# Tuning an antibody Fv against a Sel1 repeat protein

The target was a Sel1 repeat family protein from Pseudomonadota.

Target sequence: MKWYQASADKGEAWSQLSLGRMYELGQGVAQNYVEAANWYGKAAKQGLANAEYNLGSMYERGAGFPIDTRRASLWYGKAALKGLETAAKAFRRLKAASQQK

Starting Fv, with each chain numbered sequentially: VH: EVQLVESGGGLVQPGGSLRLSCAASGFSLKDYEMHWVRQAPGKGLEWVASILIILDYTSYADSVKGRFTISADTSKNTAYLQMNSLRAEDTAVYYCARELKTGSYATGFADYWGQGTLVTVSS VL: DIQMTQSPSSLSASVGDRVTITCRASQSVLNDLAWYQQKPGKAPKLLIYSTKKLQSGVPSRFSGSRSGTDFTLTISSLQPEDFATYYCQQDNWILDTYTFGQGTKVEIK

Modelled complex:
Amino acid sequence: MKWYQASADKGEAWSQLSLGRMYELGQGVAQNYVEAANWYGKAAKQGLANAEYNLGSMYERGAGFPIDTRRASLWYGKAALKGLETAAKAFRRLKAASQQK
Amino acid sequence: EVQLVESGGGLVQPGGSLRLSCAASGFSLKDYEMHWVRQAPGKGLEWVASILIILDYTSYADSVKGRFTISADTSKNTAYLQMNSLRAEDTAVYYCARELKTGSYATGFADYWGQGTLVTVSS
Amino acid sequence: DIQMTQSPSSLSASVGDRVTITCRASQSVLNDLAWYQQKPGKAPKLLIYSTKKLQSGVPSRFSGSRSGTDFTLTISSLQPEDFATYYCQQDNWILDTYTFGQGTKVEIK
């Protein structure tokens, strides 16, 4: 925990992702979706595809945000453009759903 | 050399429509997020709309949502702003602007701007 | 929606003065900030992005900083070409909002 915190405070993207997961899952800290989204956001702004995917998942599930599949698809799309296949599948799934009437 | 040239402004009556164009040169439009930003006479800057072209993802300010549509034609390297149901408060110079990128990190800020096109909504 | 409040709305200064302009976000935010300069009849020019990074070609007398929800643009020694209006802009791309401050006009004393 303290080691992830120190590295994340210095801007290390993988540590920010890890801290976000700890808050999302309540591992070593009390679960806190607002903190999870904050740390994922910092990592995502550095272009870390896994953090972009995790933000997308949070928007899709309404964890820390109201459910917003439009924003979820944006974040999944950004991660997919970086080659993350799980994000590409999620993006295509949401895109297909938005085109149904 | 990166250039953005807006066109399509003019005088229009309330309730009317205009379509603004932003012709881009020196870069491929499909690789960027593009913005429309307006400035009413004597007033500050107001973000209007954005499009992340490769994902076809659009965003709008609340003041224009439902009335304005941002789009792009990558074959013409041109972005557009379709403005419907125009009101007097839409009177402004309209700028198109290109997203600043730093590597793979998109900042959401604009590093290149056009010179603007004036839209006047008046009876 | 997060509002950006710029202060002061205008100021008068002399060449060589240190000038400070503040933007305050209405709530605690993830976002970074950009600063733009605009001269009459011209499009805005990006000066600083990501709160403190200078855009290419911008003189080093411009600097940016942050303390909590307060973002600051500083001109360490005002030059004649720096008389302009300055705008902040947030990059709240997590919420799809790119709000500008109201602007600060810097005038010659």
């Amino acid at each position: 925990m303290k080691w992830y915190q120190a590295s994340a405070d210095k801007g290390e993207a993988w540590s920010q992702l890890s801290l976000g997961r700890m808050y999302e899952l309540g591992q070593g800290v009390a679960q806190n979706y607002v903190e999870a989204a904050n740390w994922y956001g910092k990592a995502a702004k550095q272009g870390l595809a896994n953090a972009e995917y995790n933000l997308g998942s949070m928007y899709e599930r309404g964890a820390g945000f109201p459910i917003d599949t439009r924003r979820a698809s944006l974040w999944y799309g950004k991660a997919a453009l970086k080659g993350l296949e799980t994000a590409a599948k999620a993006f295509r799934r949401l895109k297909a759903a938005s085109q149904q009437k | 050399e990166v250039q953005l040239v807006e066109s399509g402004g003019g005088l229009v009556q309330p309730g009317g429509s205009l379509r603004l164009s932003c012709a881009a040169s020196g870069f491929s439009l499909k690789d960027y997020e593009m913005h429309w930003v307006r400035q009413a006479p004597g007033k500050g800057l107001e973000w209007v709309a954005s499009i992340l072209i490769i994902l076809d993802y659009t965003s709008y300010a609340d003041s224009v949502k439902g009335r304005f549509t941002i789009s792009a034609d990558t074959s013409k390297n041109t972005a557009y702003l379709q403005m419907n149901s125009l009101r007097a408060e839409d009177t402004a110079v309209y700028y198109c602007a290109r997203e600043l990128k730093t590597g793979s990190y998109a900042t959401g800020f604009a590093d290149y701007w056009g010179q603007g096109t004036l839209v006047t909504v008046s009876s | 929606d997060i509002q950006m409040t710029q202060s002061p709305s205008s100021l008068s200064a002399s060449v060589g003065d240190r000038v400070t302009i503040t933007c305050r976000a209405s709530q605690s935010v993830l976002n970074d900030l950009a600063w733009y300069q605009q001269k009459p009849g011209k499009a805005p020019k990006l000066l600083i992005y990501s709160t403190k990074k200078l855009q290419s070609g911008v003189p080093s007398r411009f600097s940016g900083s942050r303390s909590g929800t307060d973002f600051t643009l500083t001109i360490s020694s005002l030059q004649p070409e720096d008389f302009a209006t300055y705008y902040c802009q947030q990059d709240n791309w997590i919420l799809d909002t790119y709000t500008f401050g109201q602007g600060t006009k810097v005038e010659i004393k």

All structures and binding effects here were predicted rather than measured, and could be mistaken.

## The CDR-L3 and CDR-H2 loops

The first design carried VL D96W, replacing an aspartate that formed a salt bridge with target R71. All told, the variant was predicted to bind much more weakly, and the starting Fv remained the parent sequence. No reliable pose emerged. Trading a small polar partner for a bulky indole probably suited the arginine poorly.

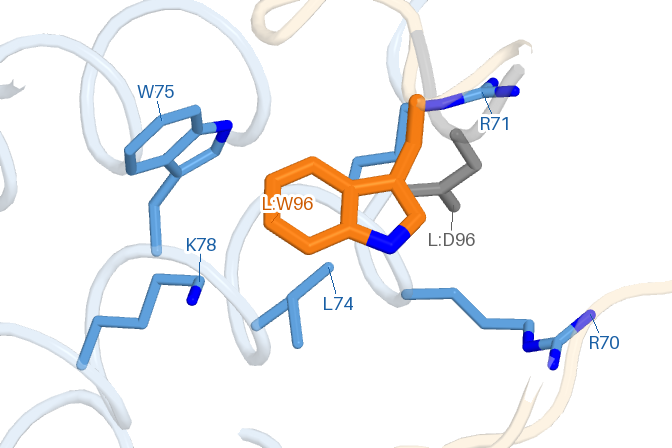
VL D96W near target R70, R71 and L74, with the old side chain gray, the new one orange and target residues blue. Only one of the repeated predictions is pictured each time, with dashes for its possible hydrogen bonds; the description keeps to bonds found in a majority of the models.

Next came VH L55I + VH Y57D + VL D32S. In the parent, VH L55 lay against target G77, L81 and F91, VH Y57 hydrogen-bonded to R70 and covered R70 and L74, and VL D32 paired with K45. Next to the parent, this design bound worse in the prediction and was dropped. It docked differently: VH I55 moved to target A37, N38, Y59 and F65, VH D57 paired with R71, and VL S32 had no lasting contact. The new contacts apparently did not repay those lost.

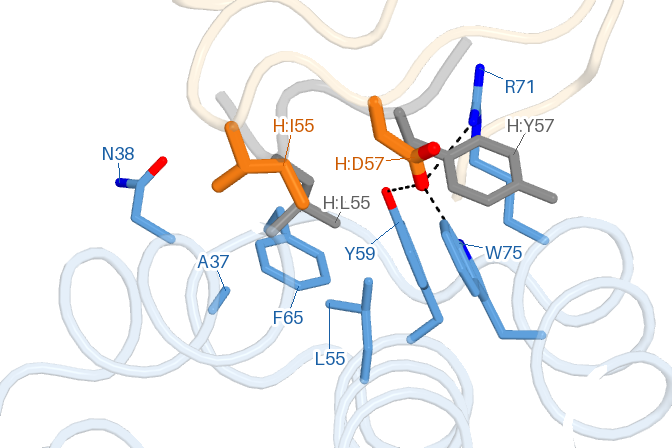
VH L55I + VH Y57D, with the old binder laid onto the new pose, near target A37, N38, Y59, F65 and R71.

VH I54K + VH T102V + VL W93F changed a contact with target L81, a residue with no steady partner, and a ring resting on K45 and W75, respectively. The mutations produced roughly equivalent predicted binding, so the parent stayed. VH K54 still reached L81, VH V102 stayed clear, and VL F93 kept both contacts while adding G41. Similar packing probably explained the similar result.

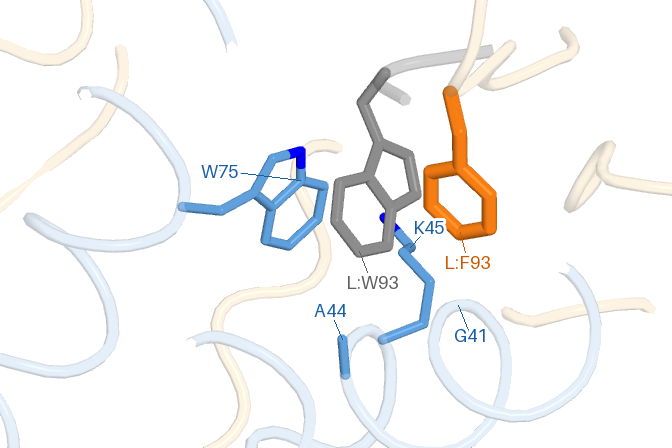
VL W93F beside target G41, K45 and W75.

## CDR-L1 and the helix around target N38

VL L30F replaced a leucine that only grazed target N38 and K45. The mutation stabilized the modelled complex, and this design became the parent sequence. The phenylalanine lay across target V34, A37 and N38, with a backbone hydrogen bond to N38. VL V29 also reached N38 and VH L55 added K78, although VL R66 came near the like-charged K42. The broad ring probably covered a helix face that leucine could hardly reach.

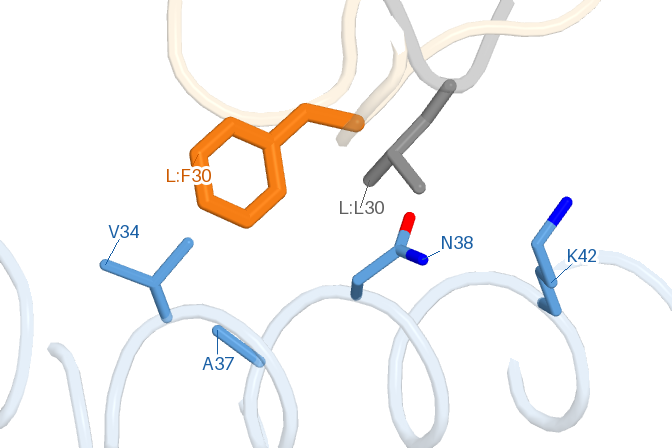
VL L30F beside target V34, A37 and N38.

The following design combined VH I54V + VH Y57M + VL F30V + VL I94M. The VH residues had touched target L81, R70 and L74, VL F30 held the V34–N38 patch, and VL I94 met Y59, F65 and R71. With these mutations, predicted binding appeared greatly diminished, and they were discarded. VL V30 touched only K42, while VH M57 lost the hydrogen bond to R70. VH V54 and VL M94 stayed in contact. The uncovered patch was a plausible cause, though not an isolated one.

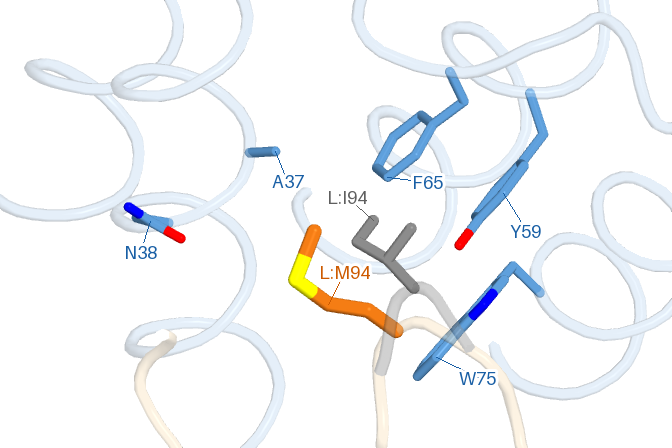
VL I94M near target A37, Y59 and F65.

VH Y57F + VH Y105V + VL I94S removed the hydroxyl beside target R70, a ring on K45 and Q46, and a branched side chain on Y59 and F65. Overall, the variant was expected to bind more weakly and was not kept. VH F57 still covered R70 and L74, but VH V105 touched only K45, and VL S94 kept just a backbone bond to R71. Lost packing at the two shrunken positions may have outweighed small gains elsewhere.

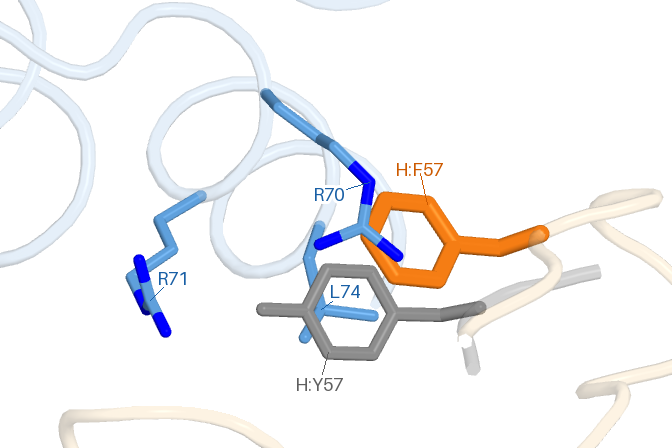
VH Y57F beside target R70, R71 and L74.

Another design tried VH T58Y + VL W93L + VL I94Q. VH T58 made a backbone bond to target R70, VL W93 now spanned N38, G41, K42 and K45, and VL I94 leaned on Y59 and F65. This variant was predicted to bind far worse than the parent, which was retained. The pose shifted. VH Y58 kept its bond and VL Q94 still met F65, but VL L93 touched only W75, and VL F30 left V34 and A37. The tryptophan may have helped seat CDR-L1.

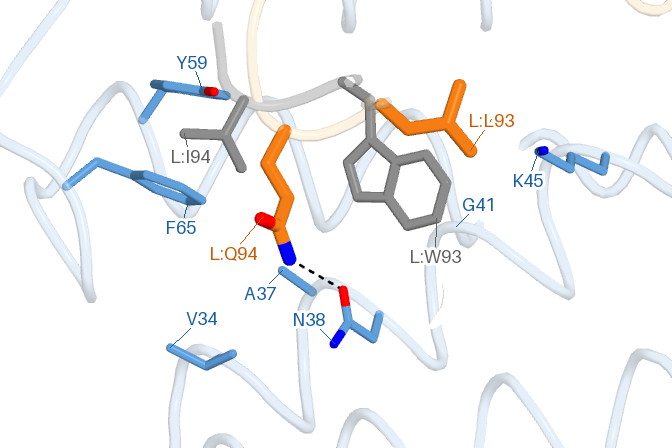
VL W93L + VL I94Q near target N38, G41, K45, Y59 and F65.

VH I54L + VH Y105W + VL F30L altered the contacts with target L81, with K45 and Q46, and with the V34–N38 patch. Together they produced much looser computed binding and were rejected. In a shifted pose, VH L54 kept L81, VH W105 merely brushed K45, and VL L30 reached N38 and K42 but missed V34 and A37. Undoing the earlier gain probably accounted for part of the loss.

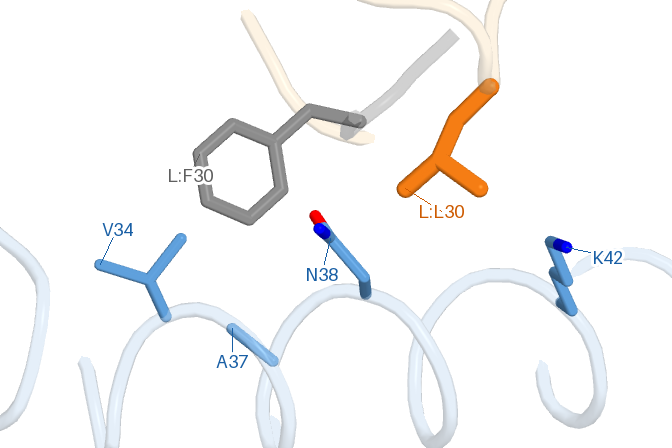
VL F30L near target V34, A37, N38 and K42.

VL W93F then returned on its own, replacing the indole that spanned target N38 to K45 and made a backbone bond to Y59. It destabilized the predicted complex, so tryptophan stayed. The smaller ring settled on target G41, L55 and W75, while VL V29 lost N38 and VL F30 lost V34 and A37. The same swap had been part of a neutral design before VL F30 arrived, which suggested that the tryptophan mattered most in supporting that newer contact.

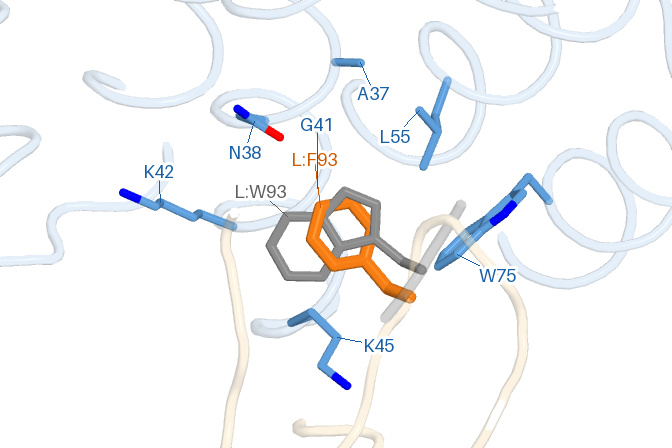
VL W93F among target N38, G41, K45, L55 and W75.

## Around target K45 and R71

VH Y105D + VL D91Y + VL W93V + VL L95D changed three residues touching target K45, including the VL D91 salt bridge, and one whose backbone bonded to R71. Modelled binding appeared sharply diminished, and the parent stood. VH D105 paired with target K82 but sat near the negative E52, and VL Y91 hardly met K45. VL V93 lost N38 and K42, while VL D95 kept its backbone bond. Charge repulsion and thinner packing may both have contributed.

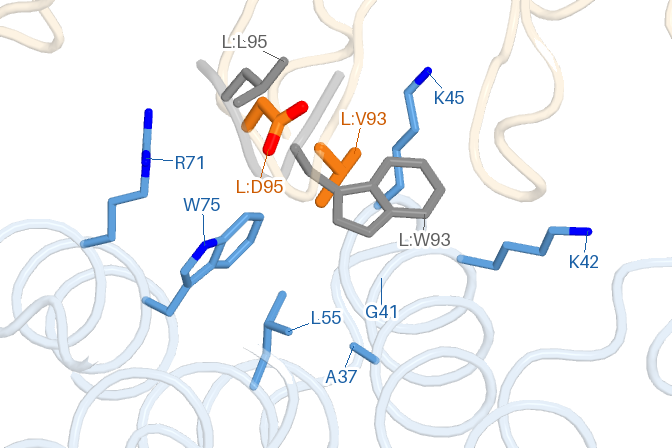
VL W93V + VL L95D near target G41, K45, R71 and W75.

Next was VH Y57F + VH T58I + VL F30I + VL D96P, at residues that bonded to target R70, covered the V34–N38 patch and paired with R71. On balance, the variant bound more weakly in the model and was set aside. The pose shifted, with both VH residues still at R70. VL I30 reached only N38, and VL P96 scarcely touched R71. Proline has no polar side chain to offer an arginine, which probably compounded the loss of the VL F30 ring.

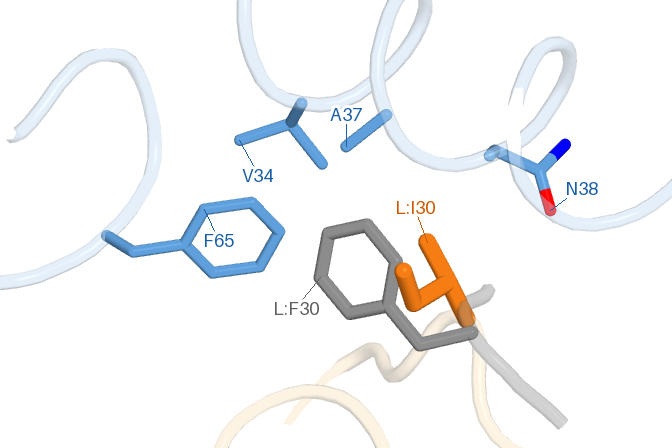
VL F30I near target V34, A37 and N38.

In VH L52M + VH L55V + VL F30Y + VL D96T, the old leucines touched target K78, with VH L55 also on G77, L81 and F91. VL F30 held its patch and VL D96 paired with R71. Against the parent, predicted binding was far worse, and nothing was carried forward. Without a trustworthy pose, contacts could not explain the result.

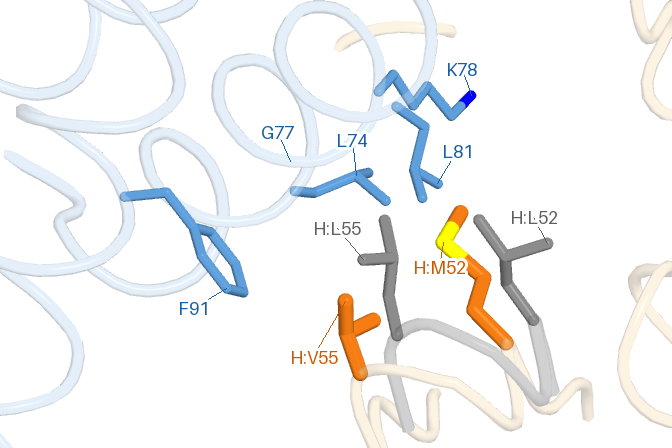
VH L55V + VH L52M, laid onto the parent's pose, near target G77, K78, L81 and F91.

VH G103A + VH Y105N + VL D91E + VL L95W followed. VH G103 had no steady contact, VH Y105 rested on target K45 and Q46, VL D91 paired with K45, and VL L95 made a backbone bond to R71. The set produced tighter predicted binding and became the parent sequence. VH N105 hydrogen-bonded to the K45 backbone and reached G47, and VH T107 gained a backbone bond to K45. VL E91 kept the salt bridge, VL W95 added F65, and VH A103 stayed clear. Asparagine's small amide probably suited the exposed backbone at this helix end, though no mutation could be credited alone.

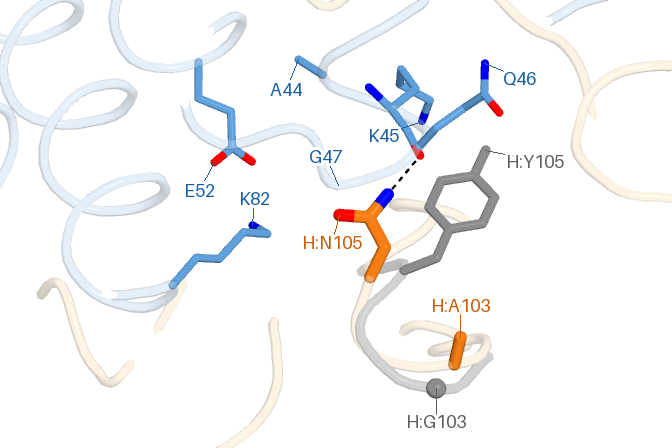
VH Y105N + VH G103A near target K45, Q46, G47 and K82.

The next design was VH L52T + VL E91I + VL I94L + VL D96S, replacing partners of target K78, K45, Y59 and F65, and R71, respectively. It strongly destabilized the computed complex and was dropped. VL I91 lost contact, and VH T52 and VL S96 only skimmed L74, while VL L94 stayed on F65. Losing the partners of K45 and R71 was the likely cost, even though VL D32 picked up K45.

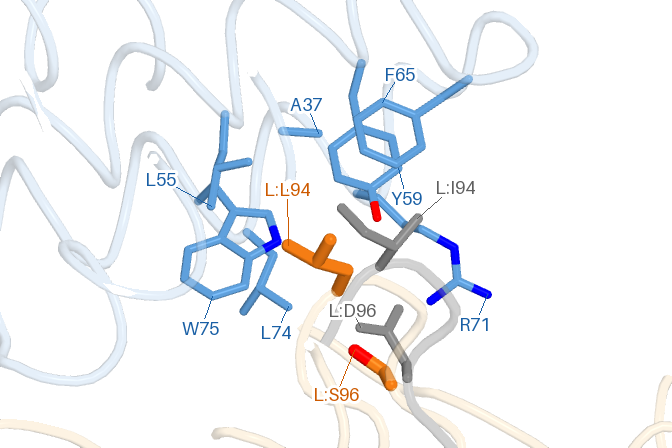
VL I94L + VL D96S near target Y59, F65, R71 and L74.

## The heavy-chain loops and the target's R70–L81 helix

VH Y57F + VH S104A + VL D96Q changed the tyrosine on target R70 and L74, a serine with no stable contact, and the aspartate paired with R71. In their presence, predicted binding appeared enhanced, and this became the parent sequence. VH F57 added R71 to its packing, and VH A104 lightly touched Q46 and G47. VL Q96 hydrogen-bonded to R71 and lay against L74, so a polar partner with some reach seemed enough without the charge. VH Y57F had also appeared in two weaker designs, leaving its own contribution uncertain.

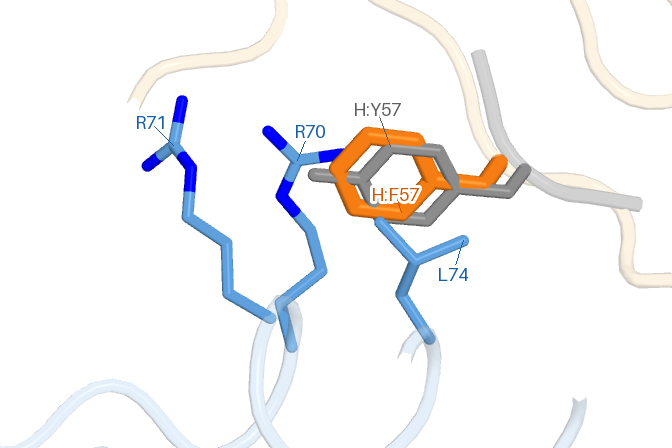
VH Y57F beside target R70, R71 and L74.

VH L55Q + VH A104P + VH N105L + VH A106L altered the leucine on target G77, K78, L81 and F91, and a loop whose asparagine now bonded to K82 and the A44 and K45 backbone. All told, the variant was predicted to bind much more weakly and was not adopted. VH Q55 lost K78 and L81, and VH L105 touched only Q46. VH P104 remained peripheral, while VH L106 reached K78. A polar group on a greasy patch and a greasy one at a hydrogen-bonding site were probably both poor matches.

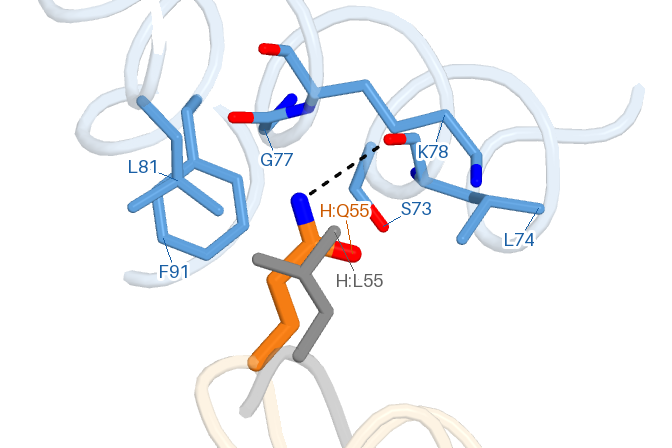
VH L55Q near target L74, G77, K78, L81 and F91.

## What the target wants

The best design carried VH Y57F + G103A + S104A + Y105N and VL L30F + D91E + L95W + D96Q. It had a confidently modelled interface and was predicted to bind far better than the start.

Final sequence: VH: EVQLVESGGGLVQPGGSLRLSCAASGFSLKDYEMHWVRQAPGKGLEWVASILIILDFTSYADSVKGRFTISADTSKNTAYLQMNSLRAEDTAVYYCARELKTAANATGFADYWGQGTLVTVSS VL: DIQMTQSPSSLSASVGDRVTITCRASQSVFNDLAWYQQKPGKAPKLLIYSTKKLQSGVPSRFSGSRSGTDFTLTISSLQPEDFATYYCQQENWIWQTYTFGQGTKVEIK

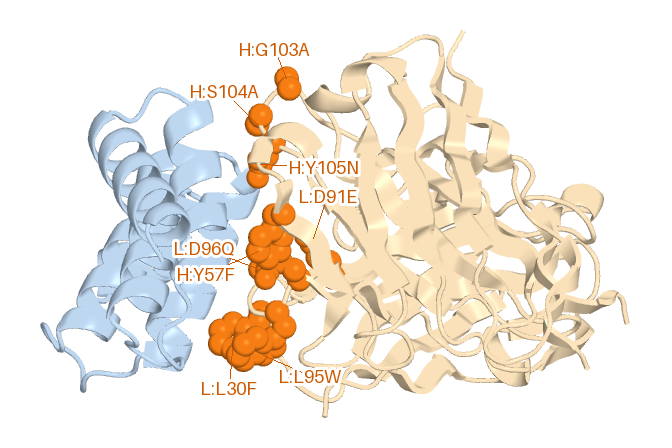
The final complex, with the target pale blue, the binder pale orange and the side chains that differ from the start as orange spheres.

The predictions most directly favored phenylalanine at VL 30, covering target V34, A37 and N38, supported by tryptophan at VL 93. Evidence from combined mutations also favored hydrophobic packing from VH L55 on target L81 and F91, from VL I94 on Y59 and F65, and from an aromatic ring at VH 57 on R70 and L74.

The polar sites were best served by an acid at VL 91 for target K45, asparagine at VH 105 for the nearby backbone and K82, and glutamine or aspartate at VL 96 for R71. Backbone bonds from VH 58 and VL 95 to R70 and R71 tolerated different side chains.

The predictions argued against shrinking the rings at VL 30 and 93, putting bulky or short uncharged residues at VL 96, removing the acid at VL 91, and giving up the leucine at VH 55.